# Side-chain choices for a nanobody against a bacterial JAB domain-containing protein

The surface of this bacterial JAB domain-containing protein mixes nonpolar side chains with charged and polar ones. A nanobody (VHH) must cover the former closely while offering partners to any polar groups it takes out of water.

Target sequence: MEGLVFRRANDTRVKVDTLALEQMIAFRQVTARHPEGGGVLLGRFLVDCDDVVVDEVTVPMPGDRQRRLAFYRSRMPHQRIIDIRWRESQGTCQYLGEWHTHPESRPTPSCVDLTDWRRRLREDHFASRSILFLIVGIHEVRGWEGFRHSLEIHSLRQG

Starting nanobody: DVQLVESGGGLVQAGGSLRLSCAASGFALSSYYMYWGRQAPGKGREWVSGITSFGGTTAYASSVKGRFTISRDNAKNTLYLQMNNLKPEDTALYYCARLDYREGILTDYWGQGTQVTVSS

Predicted starting complex, target first:
């Protein structure tokens, strides 16, 4: 399986490692009754450029709420993984954003998604100026980047 | 050519066990995300269990977790599903699948399936 590559507005790349991609697609909602999956995106910025690498993800864990049209991750179990990976990587593997699934072929964020994403941009602690949001559909994985100060959310291009 | 051939289905009493096999040819199954799905009569397809490429991280649908085990044998190029404590609601056509990702598109390639019937 190839890795997933997106292009940002300034033509820098978001590269999703094959193993991270496979973990997310395992939760694809292949039927309308399949519960929504989700988790956090972990990885690093490359030293030589503004490219972003998503090395790892978390997946649904005990305490998460998986509904047909919504995923609500428990804060503490996922935060514990973020902290562990940050320490084990000597500070290079960090929180990059969120992912969840949709039961449509080519996913589009819902009003609920956009509200949650703007809330995270306003209120959550993170090191970068932006957060990545991925949605795994049945046939496509699409991405967005949200910016803390403007609260703008821009679609990422395949590429 | 790429082929996936499922076997090992049959009629079994509730509480029983079956082991399904999926023989892959034309590709190395260890290099792909592989999964088992099922389709019961009158219902849509349901994802059952998956295994990632390399290393083999596994995942299960909540309805089968603790009862079913996915595994693979790279030397035989074969995917397995061990099904224990079978229930009538497990009755379905079971199929294995390879998930391809190319140029932004996820495409499923699956076999014809093997029937599992669980009697009460």

All structures and binding effects here, however reasonable, are computed rather than measured. Numbering is sequential along each chain and follows no antibody scheme. Residues belong to the binder unless labelled as the target's. Each candidate is made from the best design so far, called the template, and compared with it.

## 1. Y33R, T52R, S53K

These replacements put three positive charges into CDR1 and CDR2. The starting design has no reliable pose, so the old contacts are unknown. The variant is predicted to be less able to bind the target. It cannot be placed reliably either, which leaves the loss unexplained.

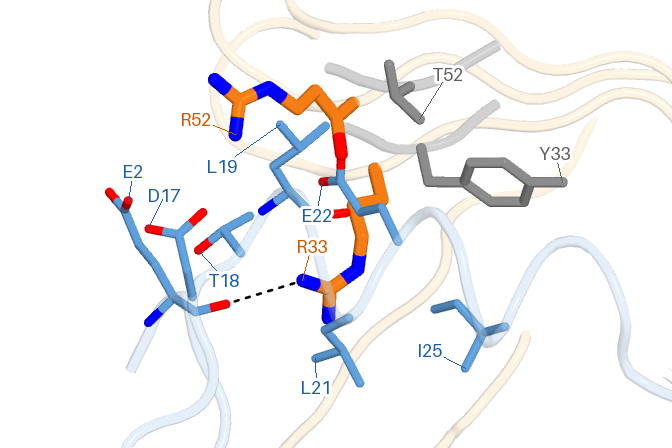
Y33R and T52R, with old side chains in gray, new ones in orange, and target residues including L21, E22 and I25 in blue. Each close-up shows one of several predicted models, with close polar atoms joined by dashes; some don't hold up in repeat predictions, and the text doesn't count them.

## 2. Y33G, S53G, L106V

Y33 in CDR1 and S53 in CDR2 lose their side chains, and L106 in CDR3 is shortened. Predicted affinity after these replacements is reduced. No dependable structure shows why, and the starting design remains the template.

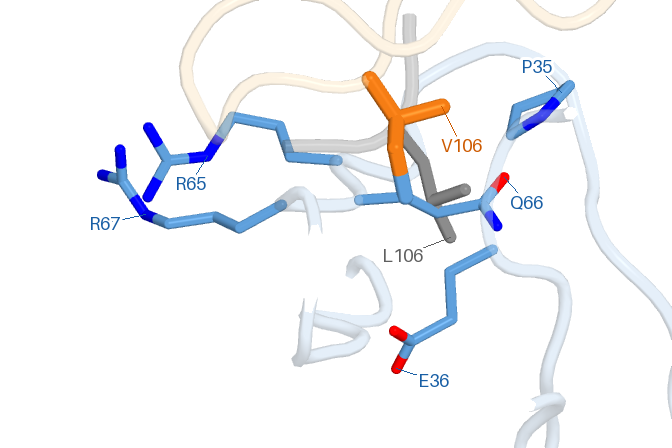
L106V in superimposed models, with target E36, R65 and Q66.

## 3. Y101N, I105Y, L106N

In CDR3, two large side chains become polar amides and an isoleucine becomes aromatic. According to the prediction, this makes the binder worse at holding the target. The pose is still uncertain, so no contact can be blamed.

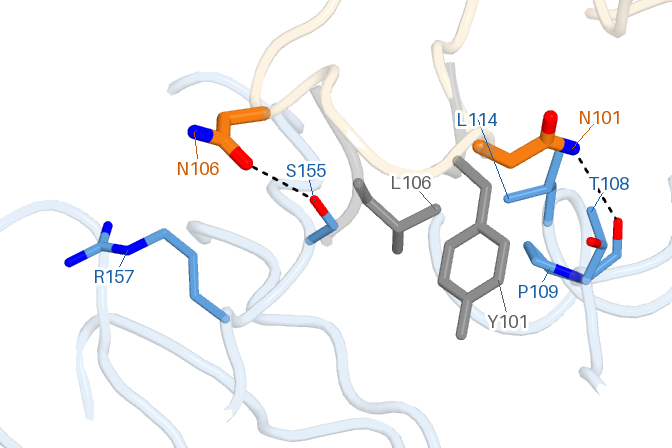
Y101N and L106N in superimposed models, with target P109, L114 and R157.

## 4. Y33V, T58F, R102Y

A ring in CDR1 gives way to a small branched side chain, while CDR2 and CDR3 each gain a ring. This variant is expected to bind the target far better, and it becomes the template.

A credible pose now appears. V33 rests against E22 and I25 on a target helix, Y102 lies against target E2, and F58 grazes target F27. Valine may let the helix approach more closely, but this comparison cannot divide the credit among the three replacements.

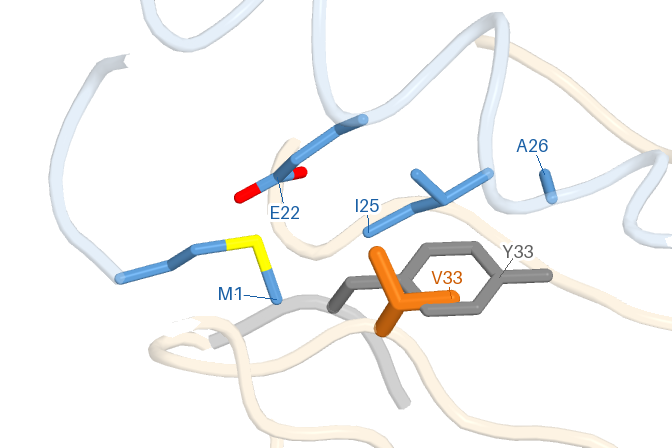
Y33V with target M1, E22, I25 and A26.

## 5. Y35D, Y101S, G104S

Y35 in CDR1 hydrogen-bonds to target R28. In CDR3, Y101 lies against target M1 and L21, and G104 skims target H139, E140, V141 and Q158. Computed affinity after the three replacements is greatly reduced, and the pose becomes uncertain. Removing two rings that reach the target is a likely cause.

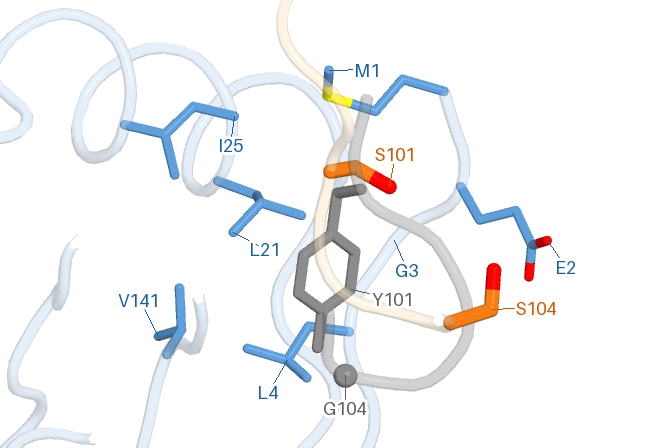
Y101S and G104S in superimposed models, with target M1, L21 and V141.

## 6. T57S, Y102F, I105D

T57 in CDR2 sits against target Q23 and hydrogen-bonds to it, Y102 meets target E2, and I105 brushes target H139. The prediction has this variant holding the target far less well, with no settled pose. Serine lacks threonine's methyl, phenylalanine lacks tyrosine's hydroxyl, and aspartate brings negative charge toward a site with several glutamates. Any of these could contribute.

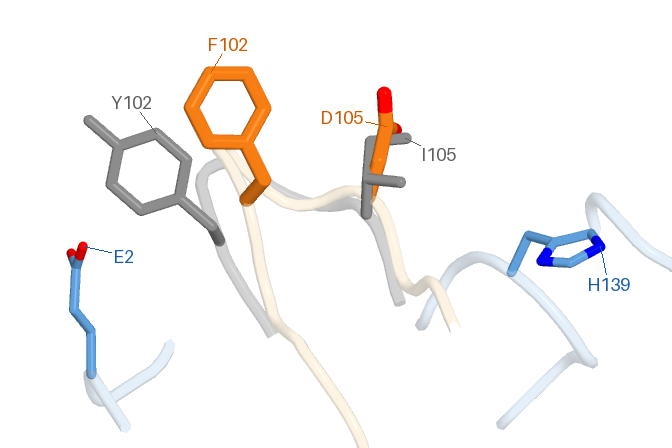
I105D and Y102F in superimposed models, with target E2 and H139.

## 7. S31K, Y101I, L106K

S31 in CDR1 only just reaches target M1, while Y101 covers target M1 and L21. L106 nestles against target I25 and H139, and its backbone hydrogen-bonds to that of the histidine. The variant is predicted to be much less able to bind, and it cannot be placed with confidence. Burying lysine's charge where leucine fits is probably costly, as may be losing the ring at 101.

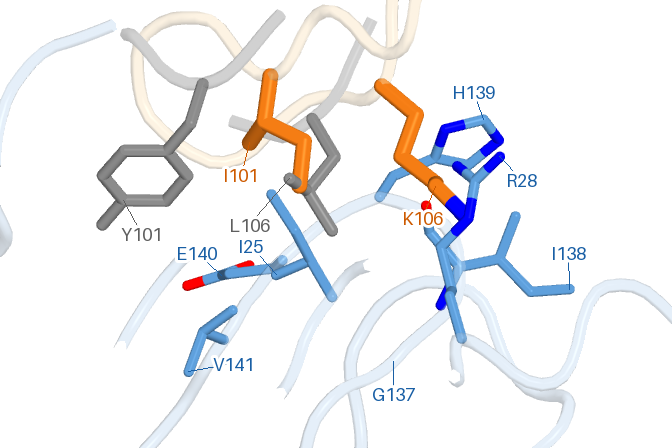
Y101I and L106K in superimposed models, with target I25, R28 and H139.

## 8. T57N, L99F, D108Y

T57 hydrogen-bonds to target Q23. In CDR3, L99 leans on target I25 and R28, and D108 forms a salt bridge with that arginine. Modelled affinity after these replacements is sharply reduced, and no reliable pose remains. Target R28 plausibly suffers twice, losing its countercharge while being crowded by larger rings, though T57N may also matter.

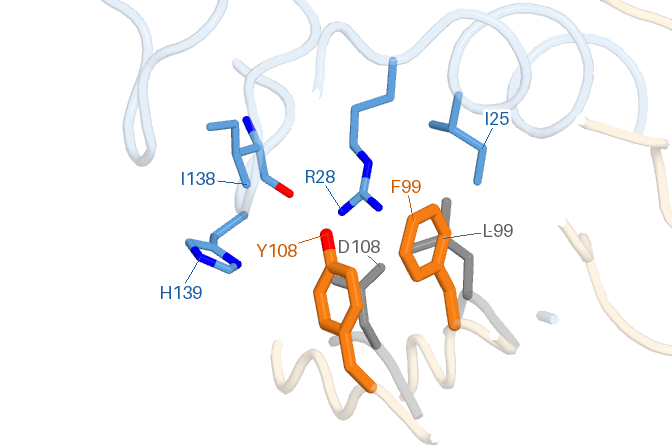
D108Y and L99F in superimposed models, with target I25, R28, I138 and H139.

## 9. T52Q, D100Y, Y101L

T52 fits against target E22 and Q23, D100 in CDR3 grazes target M1, and Y101 contacts target M1 and L21. According to the prediction, the replacements make the binder far worse at holding the target. The new contacts are uncertain. Glutamine and tyrosine may be too large for their positions, and leucine may substitute poorly for a flat ring.

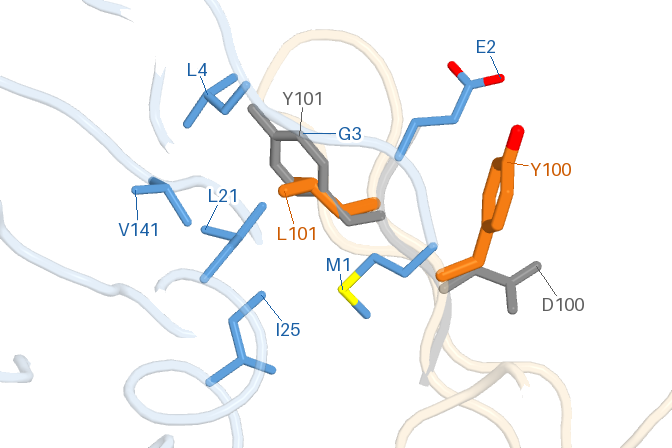
Y101L and D100Y with target M1, E2, L4 and L21.

## 10. G104L

G104 makes only glancing contact with target H139, E140, V141 and Q158. The G104L variant is expected to leave the binder much less able to bind, and it has no dependable pose. There may be no room for a side chain here, or CDR3 may need a backbone shape that glycine adopts easily. Light contact does not mean a position is free to vary.

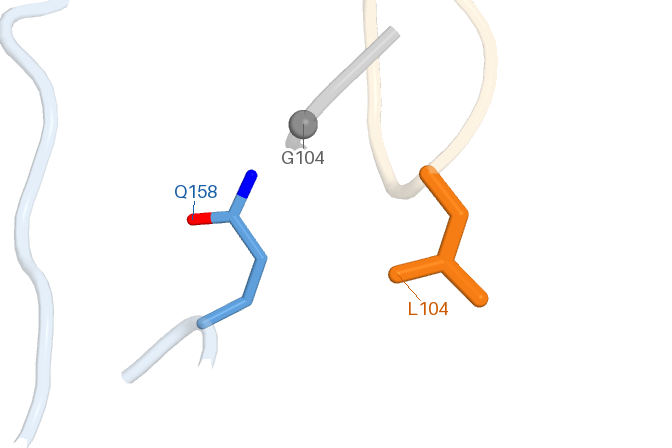
G104L in superimposed models, with target Q158.

## 11. L106Q

L106 contacts target I25 and H139 and pairs its backbone with the latter. Predicted affinity after L106Q is reduced. The nanobody takes a different pose, in which Q106 hydrogen-bonds to target R85 and rests against target R85 and E88. A polar amide probably suits the original nonpolar contact poorly, and the new hydrogen bond does not appear to compensate.

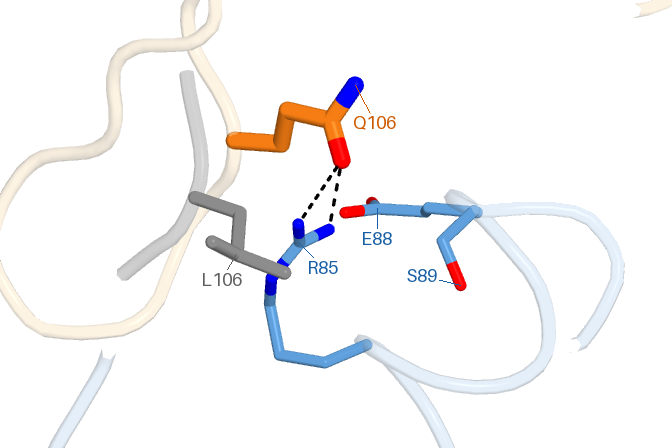
L106Q in superimposed models, with target R85, E88 and S89.

## 12. Y35D

This replacement from candidate 5 now stands alone, removing the tyrosine that hydrogen-bonds to target R28. In the prediction, it makes the binder far worse at holding the target and leaves the pose unresolved.

Aspartate looks like a natural partner for arginine, but it is probably too short to reach and may leave a charge partly buried. Y35D could account for the loss in candidate 5, although that does not clear the other two replacements.

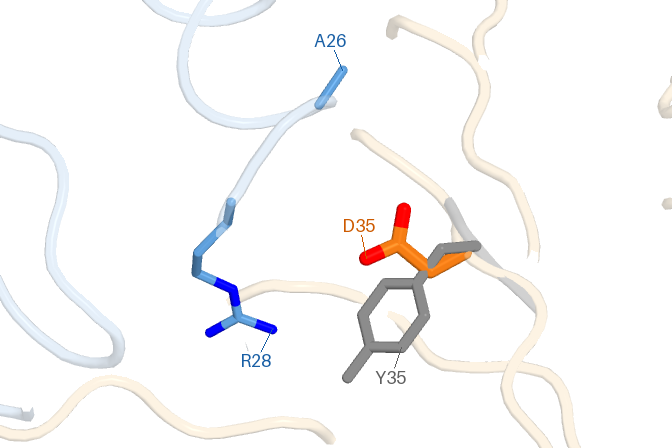
Y35D in superimposed models, with target A26 and R28.

## 13. V33Y

V33, which sits against target E22 and I25, returns to the starting tyrosine. The variant is predicted to be far less able to bind, and its placement becomes uncertain.

This isolates valine as an important part of the gain in candidate 4, probably because a ring cannot fit against the helix. Arginine and glycine appear here only alongside other replacements, but those results are compatible with a need for a compact nonpolar group.

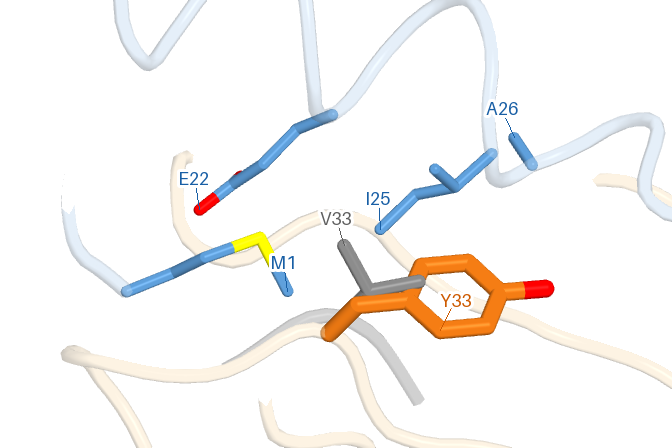
V33Y with target M1, E22, I25 and A26.

## 14. E103G

E103 in CDR3 has no consistent partner on the target. Computed affinity after E103G is improved, and this candidate succeeds candidate 4 as the template.

The G103 backbone hydrogen-bonds to target Q158. Elsewhere, L106 gains contact with target V141, while F54 loses contact with target E22. Glycine may let the loop settle more closely, and removing an unpaired negative charge may ease repulsion from the target's glutamates.

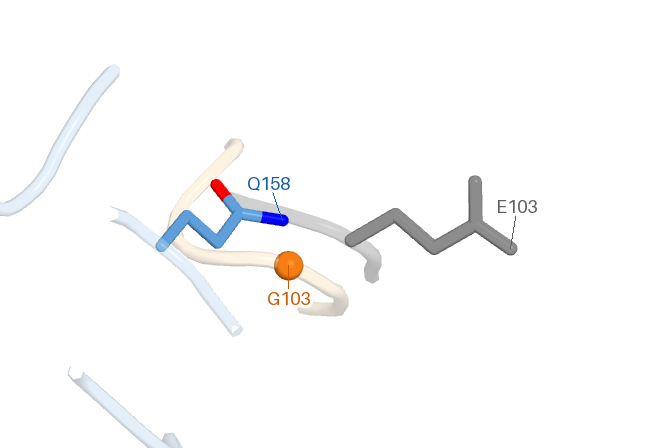
E103G with target Q158.

## 15. S53K

S53 hydrogen-bonds to target E22 through both its backbone and its hydroxyl. According to the prediction, S53K makes the binder much worse at holding the target, with no trustworthy pose. Although lysine complements glutamate's charge, its long side chain probably cannot reproduce serine's close, two-point grip.

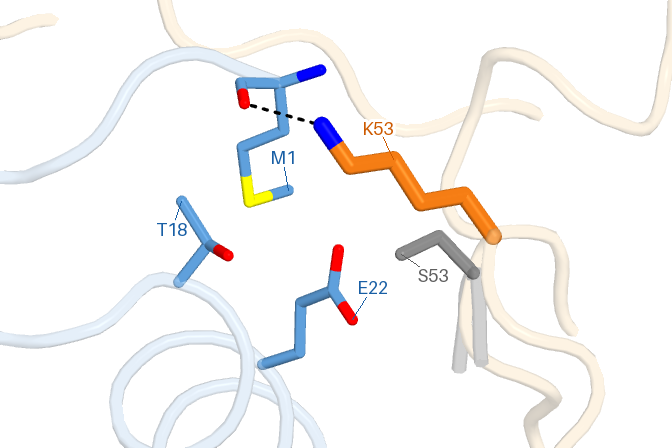
S53K with target M1, T18 and E22.

## 16. F58T

F58, which in the current template lies against target A26, returns to the starting threonine. The variant is expected to be better able to bind, and it becomes the template.

T58 only brushes target F27, but the pose shifts. V33 gains contact with target I25 and A26, and T52 with target Q23. Meanwhile Y32 parts from target M1, and Y101 loses its packing and hydrogen bond with target E22. The smaller residue may let the helix seat better, which suggests that T58F is not the source of the gain in candidate 4.

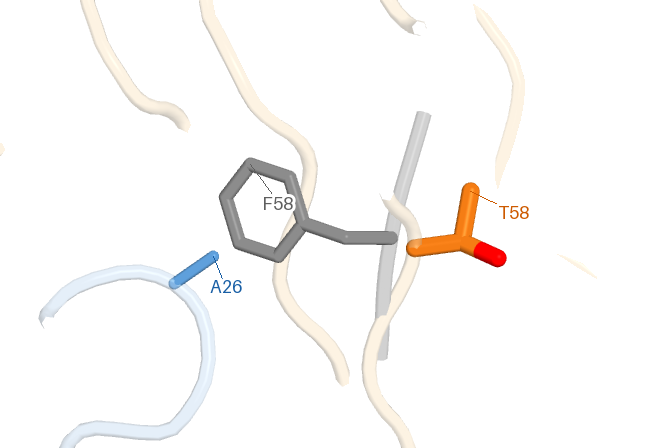
F58T with target A26.

## 17. D100V

D100 has only marginal contact with target M1. Predicted affinity after D100V is greatly reduced. Valine touches target M1 just as lightly, but the neighbouring Y101 loses its hydrogen bond to the backbone of target E2. Aspartate may therefore act indirectly, holding CDR3 in the shape that this pairing needs.

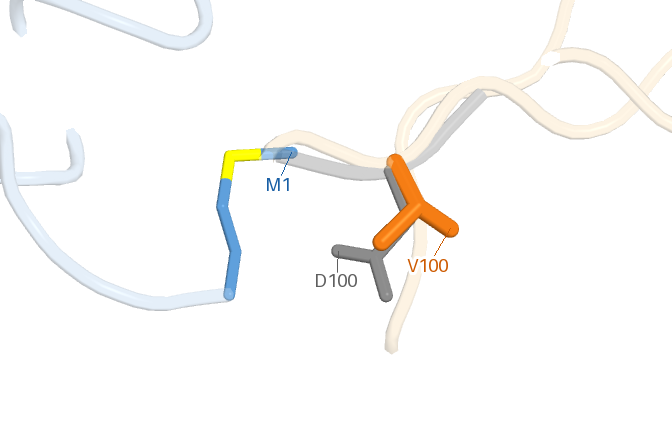
D100V with target M1.

## 18. Y102W

In the current template, Y102 merely grazes target E2. The prediction has Y102W making the binder worse at holding the target, so the template stands. Tryptophan lies more fully against target E2, and the contacts do not explain the loss.

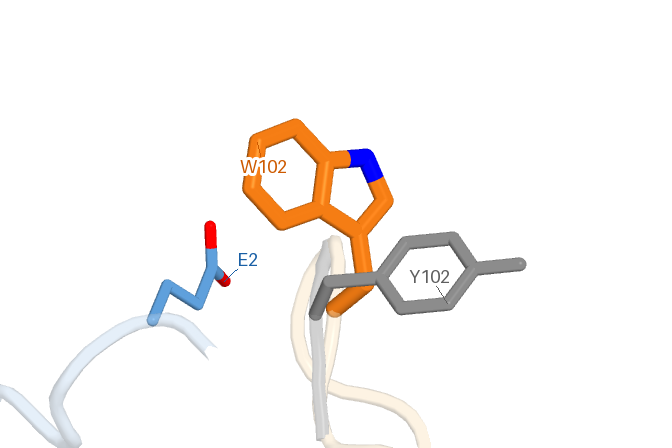
Y102W with target E2.

## The resulting design

Candidate 16 is the best of the series, with a confidently modelled interface and far better predicted binding than the start. It differs from the start by Y33V, R102Y and E103G.

Final sequence: DVQLVESGGGLVQAGGSLRLSCAASGFALSSYVMYWGRQAPGKGREWVSGITSFGGTTAYASSVKGRFTISRDNAKNTLYLQMNNLKPEDTALYYCARLDYYGGILTDYWGQGTQVTVSS

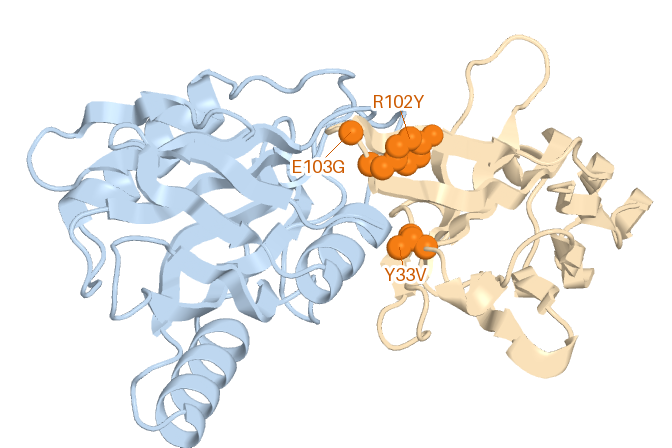
The whole complex, with the target in pale blue, the binder in pale orange, and side chains that differ from the start as orange spheres.

## What this target wants from a binder

Against the target helix, the predictions favor compact side chains. Nonpolar V33 meets target E22, I25 and A26, and small, polar S53 hydrogen-bonds twice to target E22. Threonine is preferred to phenylalanine at 58. T52 and T57 both engage target Q23, though neither is varied alone. F54, A59 and the framework residues W47 and S62 extend the modelled interface but are untested.

Around target R28, the favored arrangement is a long hydrogen-bonding tyrosine at 35, an aspartate at 108, and leucines at 99 and 106. L106 also pairs its backbone with target H139. Single replacements support Y35 and L106, while the case for L99 and D108 rests on contacts and one combined candidate.

In CDR3, the best model lays aromatic Y101 across the target's first four residues and target L21, and the backbones of Y101 and G103 hydrogen-bond to target E2. The predictions favor aspartate at 100, tyrosine over tryptophan at 102, and glycine at 103 and 104, in part perhaps for loop shape. They argue against bulk at 33 or 104, a polar side chain at 106, valine at 100, and trading a well-placed hydrogen bond at 35 or 53 for a charge that only looks complementary.